Mutating a nanobody against a DUF3969 family protein

One glutamate stood out on the helical surface of the target, a DUF3969 family protein from Bacilli. The starting binder, a 117-residue nanobody, met it in two ways, with an aromatic ring and with a backbone hydrogen bond. All structures and binding effects described here were computed, and none was measured.

Target sequence: MNNKQSLEKIILIKILGIVNALEENLITIEEAEKILFSPYTIELLKTKKVSNEVLDILILGTELEDVLSLIPDKLNDSLSEIKQLSFQLLKQKNKYEIDDKVLR

Starting nanobody: QVQLVESGGGLVQAGGSLRLSCAASGITYRPNTMAWYRQDPGKQRALVARIFLMGSTDYDDSVKGRFTISRDNAKNTVHLQMNSLKPEDTAVYYCNALVKLEKRNYWGQGTQVTVSS

The two are predicted to dock like this:
Amino acid sequence: MNNKQSLEKIILIKILGIVNALEENLITIEEAEKILFSPYTIELLKTKKVSNEVLDILILGTELEDVLSLIPDKLNDSLSEIKQLSFQLLKQKNKYEIDDKVLR
Amino acid sequence: QVQLVESGGGLVQAGGSLRLSCAASGITYRPNTMAWYRQDPGKQRALVARIFLMGSTDYDDSVKGRFTISRDNAKNTVHLQMNSLKPEDTAVYYCNALVKLEKRNYWGQGTQVTVSS
Repeated sequence: MNNKQSLEKIILIKILGIVNALEENLITIEEAEKILFSPYTIELLKTKKVSNEVLDILILGTELEDVLSLIPDKLNDSLSEIKQLSFQLLKQKNKYEIDDKVLR
Repeated sequence: QVQLVESGGGLVQAGGSLRLSCAASGITYRPNTMAWYRQDPGKQRALVARIFLMGSTDYDDSVKGRFTISRDNAKNTVHLQMNSLKPEDTAVYYCNALVKLEKRNYWGQGTQVTVSS
């Protein structure tokens, strides 16, 4: 079983859910930070050997508050970029067969 | 150890161009923003240009249209293309990198830009 790959898939799905909720004004950036886009979460996932590609998307997420406060016209561009990068990585994982748990 | 190493400064005549470069080494996490600041004698450092990790930019009004900031995220390198230079652009220019995960701003040692009449 590839626990790292399963964890990365879960994180990418969470990113997509959070981004969609942000785009629809259903949650705040502060809430998104508490859920996922925080230094604490990124450090935890690094200790779990999550790939640098996934960690870089999370680092983009930590930038959202700065974008809103300094260049608010670019917030939707930031959200779209995070979404597209997450799609690209998730597509890569969907092409692997997932190991059956009975093959232990 | 994190180090920001600047290059590309020097003496140039008014109307000329320079390209400043800054490479960040020893970084654990990619910087959120990278920026160029300038310092005039007796004054505090002032923002010249900033580039966000996503690629969006923010410029001081005095340099809009003349200066272009860019970054290479794979190399953690930031550049400032300085065109149509004026004597008023003479200053020490500092590279800056913000790493939010560390809550730290890193600074280069500065590079002198001198624009003669």

That glutamate was the target's Glu63, and it faced the nanobody's CDR2 loop. Residues are numbered sequentially along each chain, without an antibody numbering scheme. Each variant carried one nanobody mutation and was compared with the parent sequence, the best design up to that point, which it replaced only if predicted to bind better.

(1) Between the parent sequence and the p.Leu53Phe variant, neither was predicted to be the better binder. In CDR2, Leu53 lay against the target's Ile59 and Leu60, and its backbone hydrogen-bonded to Glu63. Phenylalanine kept these contacts and also reached Asp56, while the nanobody's Asn32 lost its hydrogen bond to the Ile59 backbone. The hydrophobic patch apparently accepted either side chain, and leucine stayed.

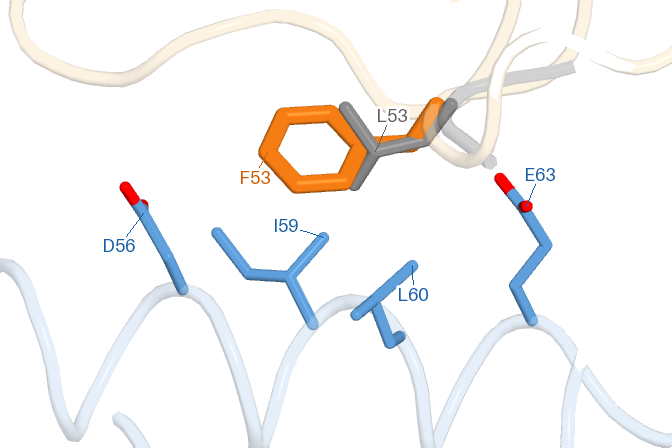
The p.Leu53Phe mutation beside target Asp56, Ile59, Leu60 and Glu63, with the old side chain gray, the new one orange and target residues blue. In every panel, a dashed line is a polar contact in that particular model; only those that persist from model to model count as bonds in the text.

(2) The p.Phe52Leu mutation was evaluated next, and the prediction was strongly unfavorable. Phe52, also in CDR2, had rested on the target's Glu63, Asp66, Val67, Leu70 and Ile71. With leucine, no reliable binding arrangement emerged. A smaller, branched side chain presumably could not cover the surface that the flat ring had spanned.

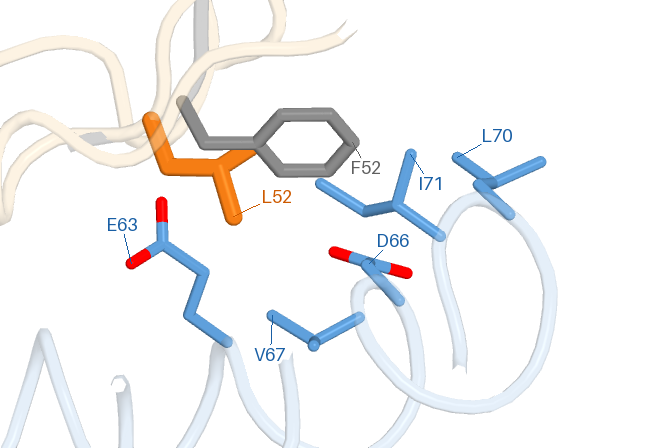
The p.Phe52Leu mutation with target Glu63, Asp66, Val67, Leu70 and Ile71.

(3) In silico, the affinity of the p.Phe52Tyr variant fell far below that of the parent sequence. Tyrosine added only a hydroxyl to the ring, yet the complex could no longer be modelled with confidence. There may have been no room or suitable partner for that polar group near the target's Val67, Leu70 and Ile71.

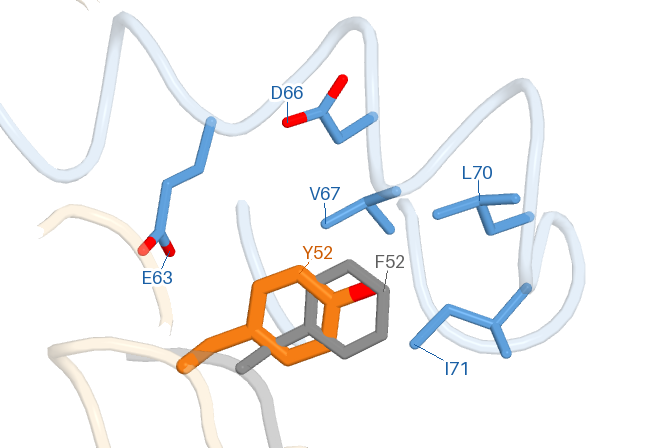
The p.Phe52Tyr mutation with target Glu63, Asp66, Val67, Leu70 and Ile71.

(4) Relative to the parent sequence, p.Phe52Trp was predicted to bind worse. Tryptophan still touched the target's Glu63, Leu70 and Ile71 but missed Asp66 and Val67. Elsewhere, the nanobody's Arg30 gained packing against Asp56, its Asn32 lost the Ile59 bond, and its Met54 left Asp77. The larger ring system seemed to fit only part of the site.

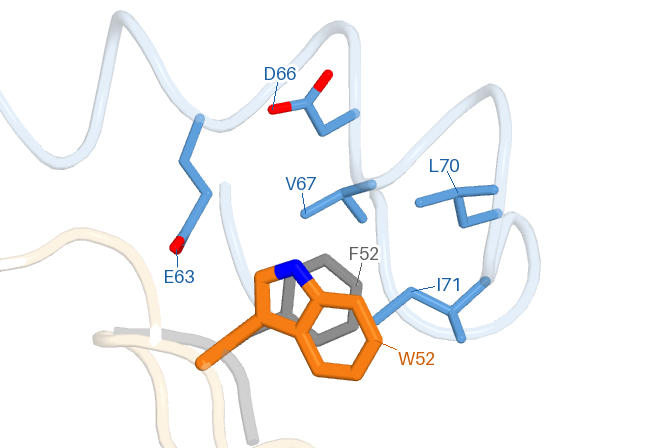
The p.Phe52Trp mutation with target Glu63, Asp66, Val67, Leu70 and Ile71.

(5) The p.Lys100Leu mutation was expected to weaken the complex. From CDR3, Lys100 had packed against the target's Asp66, formed a salt bridge with it and hydrogen-bonded to the Thr62 backbone. Leucine only grazed these two residues. The loss probably reflected its shorter reach and its lack of a charged amino group.

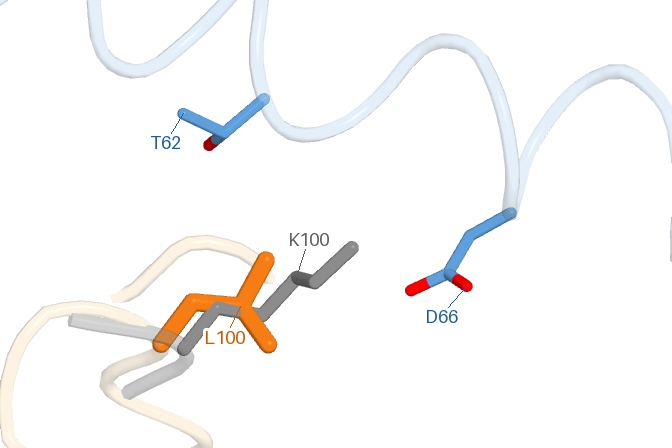
The p.Lys100Leu mutation with target Thr62 and Asp66.

(6) Of the parent sequence and the p.Thr33Lys variant, the better predicted binder was the parent. Thr33 in CDR1 had hardly met the target's Glu63, whereas lysine formed a salt bridge with Asp66. However, the nanobody's Lys100 stopped packing against Asp66, and its Asn32 lost the Ile59 bond. The new lysine may have competed for an aspartate that already had a partner.

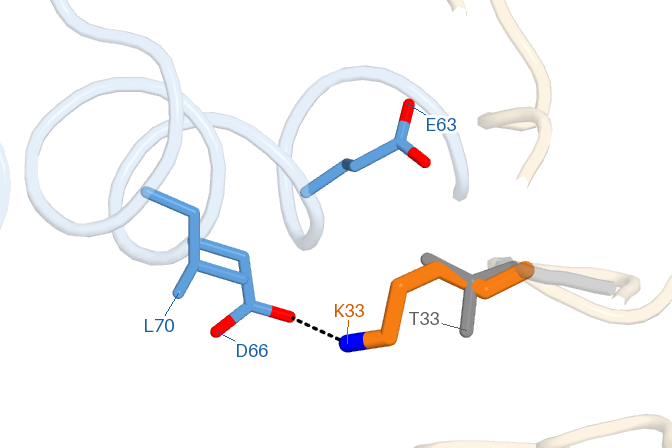
The p.Thr33Lys mutation with target Glu63, Asp66 and Leu70.

(7) When p.Arg50His was evaluated, the computed effect on binding was neutral. Arg50 in CDR2 had only brushed the target's Leu70, and histidine made no persistent contact. With little to lose or gain, this position appeared peripheral, and arginine was retained.

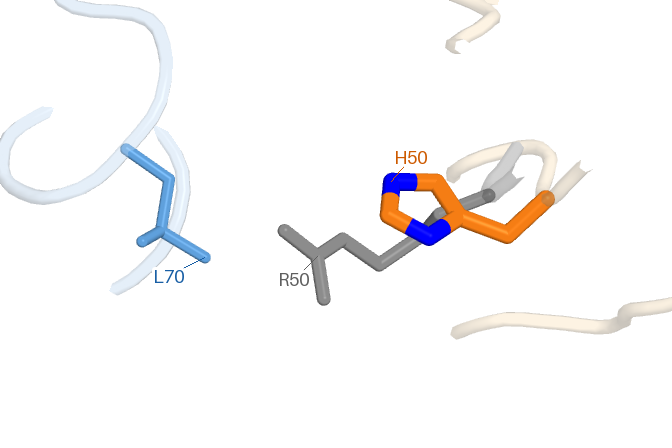
The p.Arg50His mutation with target Leu70.

(8) The modelled affinity of the p.Phe52Met variant declined sharply relative to the parent sequence. No dependable complex formed in place of the one with the ring against the target's Glu63 and its neighbors. Methionine is hydrophobic but slender and flexible, which suggested that shape mattered here as well as nonpolar character.

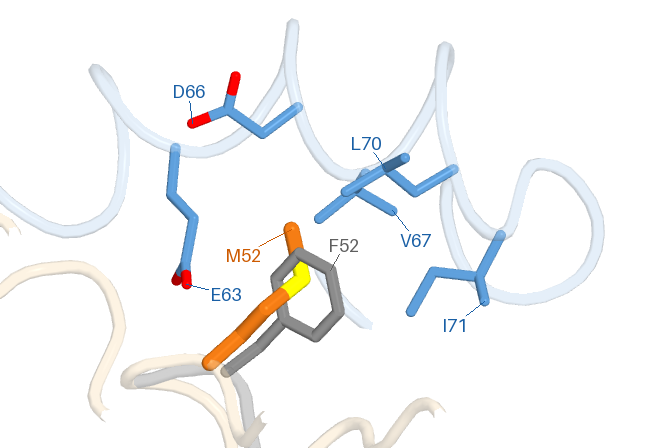
The p.Phe52Met mutation with target Glu63, Asp66, Val67, Leu70 and Ile71.

(9) Compared with the parent sequence, p.Leu101Phe was predicted to bind much worse. Leu101 in CDR3 had nestled against the target's Pro39, Ile42 and Ile59. With phenylalanine, the nanobody could not be placed with any certainty. This hydrophobic patch may have been too confined for a rigid ring.

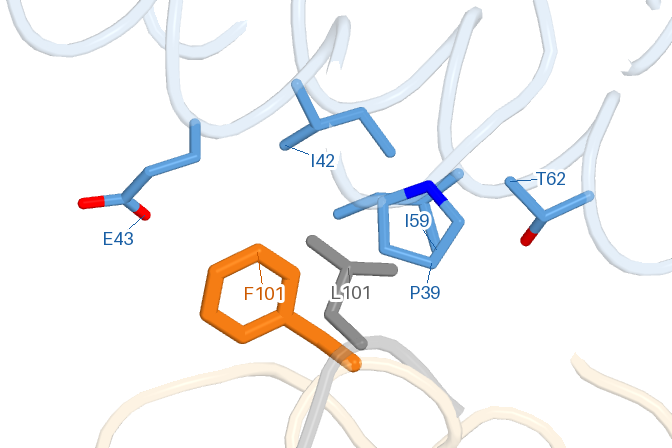
The p.Leu101Phe mutation with target Pro39, Ile42, Glu43, Ile59 and Thr62.

(10) The p.Phe52Ala mutation was expected to weaken the complex severely. It cut the side chain back to a methyl group, and the model gave no trustworthy binding geometry. Alanine was probably much too short to replace the ring's packing on the target's Val67, Leu70 and Ile71.

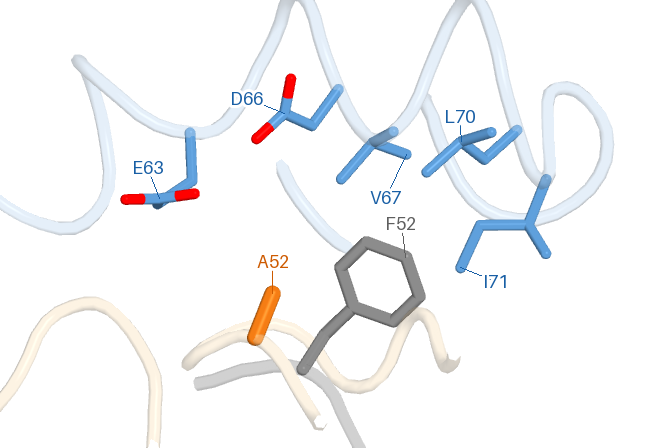
The p.Phe52Ala mutation with target Glu63, Asp66, Val67, Leu70 and Ile71.

(11) Between the parent sequence and the p.Asn32Trp variant, the predictions favored the parent by a wide margin. Asn32 in CDR1 had hydrogen-bonded to the target's Thr62 and to the backbone of Ile59. The variant had no well-defined bound state. So close to the target helix, tryptophan was likely too bulky, and it could not reproduce the amide's bonding.

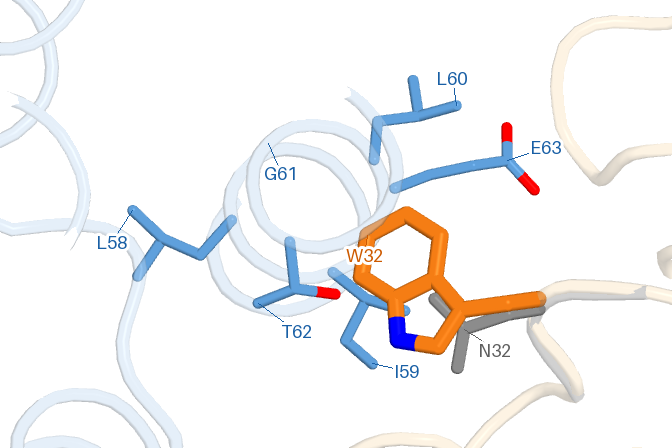
The p.Asn32Trp variant laid onto the parent's pose, with target Leu58, Ile59, Leu60, Gly61, Thr62 and Glu63.

(12) The p.Ser56His mutation was evaluated, and the prediction was favorable. Ser56 in CDR2 had touched only the target's Lys74. Histidine kept that contact, added packing on Ile71 and hydrogen-bonded to Ser78. The nanobody's Arg50 now lay against Leu70, and its Met54 gained Leu60 and Glu81 while leaving Asp77, although its Asn32 lost the Ile59 bond. A ring able both to pack and to hydrogen-bond seemed to suit this partly polar edge. The variant became the parent sequence.

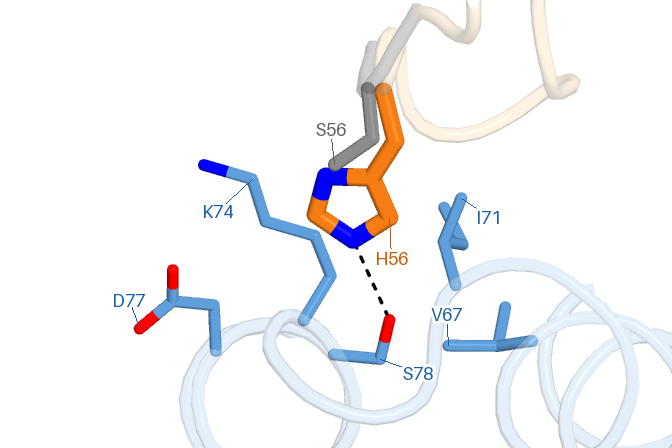
The p.Ser56His mutation with target Val67, Ile71, Lys74, Asp77 and Ser78.

(13) In silico, the affinity of the p.Leu101Tyr variant declined relative to the new parent sequence. Tyrosine kept leucine's contact with the target's Pro39 but lost Ile42 and Ile59. As with phenylalanine, an aromatic ring appeared to fit this patch poorly. The contacts did not explain why tyrosine's penalty was milder.

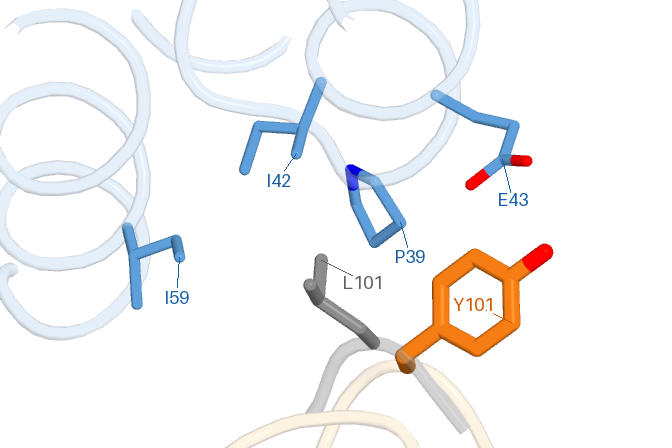
The p.Leu101Tyr mutation with target Pro39, Ile42, Glu43 and Ile59.

(14) Relative to the parent sequence, p.Met54Ser was predicted to bind worse. Met54 in CDR2 had lain against the target's Leu60, Ser78, Glu81 and Ile82, with its backbone hydrogen-bonded to Glu63. Serine kept the backbone bond and added another hydrogen bond to Glu63, but the packing disappeared, as did that of the nanobody's Arg50 on Leu70. Drawing a hydroxyl out of water into this partly hydrophobic spot may have cost more than the new bond returned.

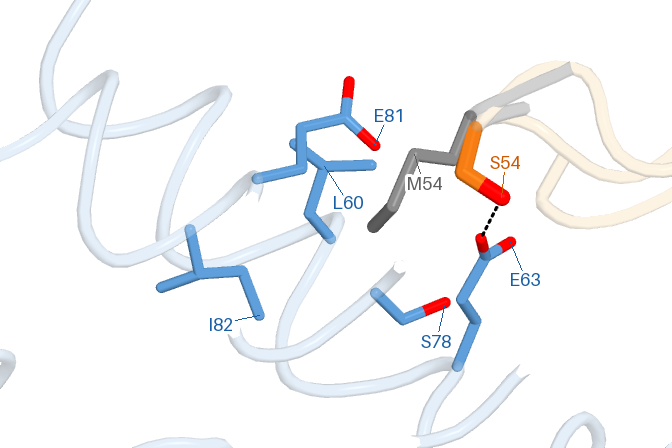
The p.Met54Ser mutation with target Leu60, Glu63, Ser78, Glu81 and Ile82.

(15) The p.Phe52Arg mutation was expected to weaken the complex greatly. No credible docking remained once the ring was gone. Although the target's acidic Glu63 and Asp66 were nearby, a flexible, charged side chain was presumably a poor match for Val67, Leu70 and Ile71.

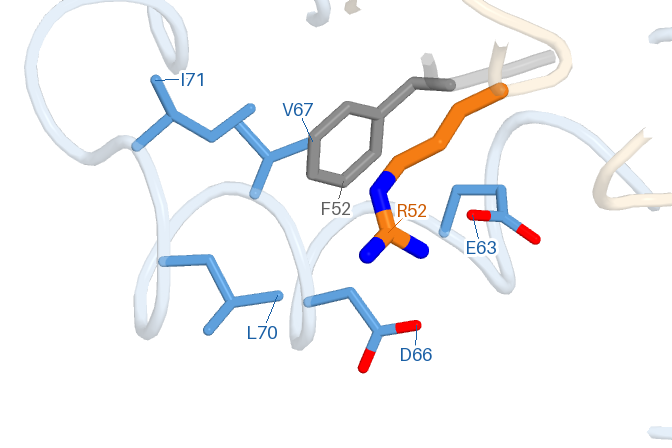
The p.Phe52Arg mutation with target Glu63, Asp66, Val67, Leu70 and Ile71.

(16) Of the parent sequence and the p.Met54Asn variant, the parent was by far the better predicted binder. Asparagine hydrogen-bonded to the target's Ser78 and Glu81, but methionine's packing and the backbone bond to Glu63 were both lost. The nanobody's Arg50 again left Leu70. The polar side chain may have pulled the loop away from Glu63, which would explain a larger penalty than serine's.

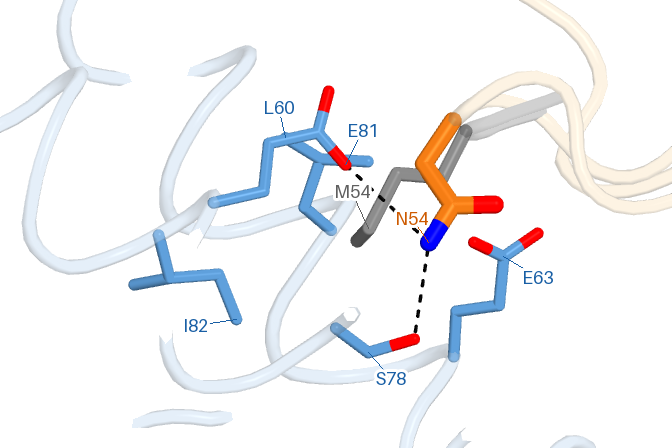
The p.Met54Asn mutation with target Leu60, Glu63, Ser78, Glu81 and Ile82.

(17) When p.Met54Ala was evaluated, the computed effect on binding was favorable. Alanine gave up methionine's packing but preserved the backbone bond to the target's Glu63. The nanobody's Tyr29 and Asn32 regained their contacts with Ile59, and its His56 reached Val67, while its Arg50 left Leu70 and its Leu101 left Ile59. Methionine's bulk was therefore dispensable. A small nonpolar group may have let the loops settle without burying a polar atom. This variant became the parent sequence.

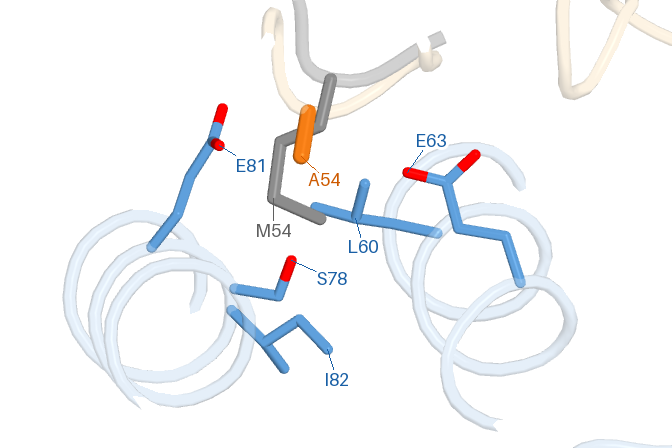
The p.Met54Ala mutation with target Leu60, Glu63, Ser78, Glu81 and Ile82.

(18) The modelled affinity of the p.Tyr29Arg variant was on par with that of the parent sequence. Tyr29 in CDR1 had hydrogen-bonded to the target's Glu43 and lain against Glu43, Lys46 and Ile59. Arginine kept Ile59, touched the target's Asn52 and formed a salt bridge with its Asp56. One set of contacts apparently offset the other, and tyrosine stayed.

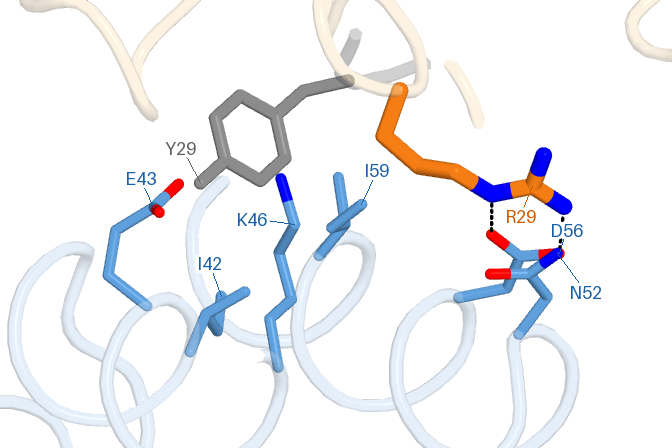
The p.Tyr29Arg mutation with target Ile42, Glu43, Lys46, Asn52, Asp56 and Ile59.

The best design overall carried p.Ser56His and p.Met54Ala. It was predicted to bind far better than the starting nanobody, and its interface was modelled with confidence.

Final nanobody: QVQLVESGGGLVQAGGSLRLSCAASGITYRPNTMAWYRQDPGKQRALVARIFLAGHTDYDDSVKGRFTISRDNAKNTVHLQMNSLKPEDTAVYYCNALVKLEKRNYWGQGTQVTVSS

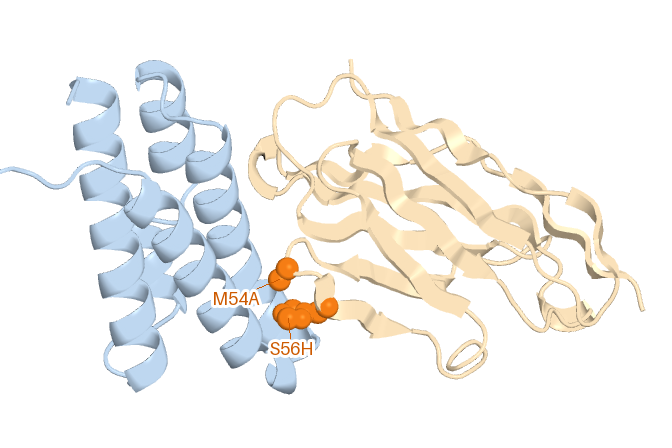
The whole final complex, with the target pale blue, the nanobody pale orange and the side chains that differ from the start as orange spheres.

For this target, the predictions favored a CDR2 built around Phe52, whose ring covered the target's Glu63, Asp66, Val67, Leu70 and Ile71 better than any replacement tried. Beside it, the backbones of nanobody residues 53 and 54 bonded to Glu63. Position 53 accepted leucine or phenylalanine, position 54 did best with small, nonpolar alanine, and position 56 benefited from a histidine that packed and reached the target's Ser78.

In the other loops, the predictions favored compact, polar Asn32 against the target's Ile59 and Thr62, positively charged Lys100 against its Asp66, and aliphatic Leu101 against its Pro39 and Ile42. The nanobody's Arg30 paired with the target's Asp56 but was never varied, and positions 29 and 50 each tolerated the one change tried. The predictions argued against aromatic rings at nanobody position 101, tryptophan at 32, a lysine at 33 and polar side chains at 54, even where these made a new salt bridge or hydrogen bond.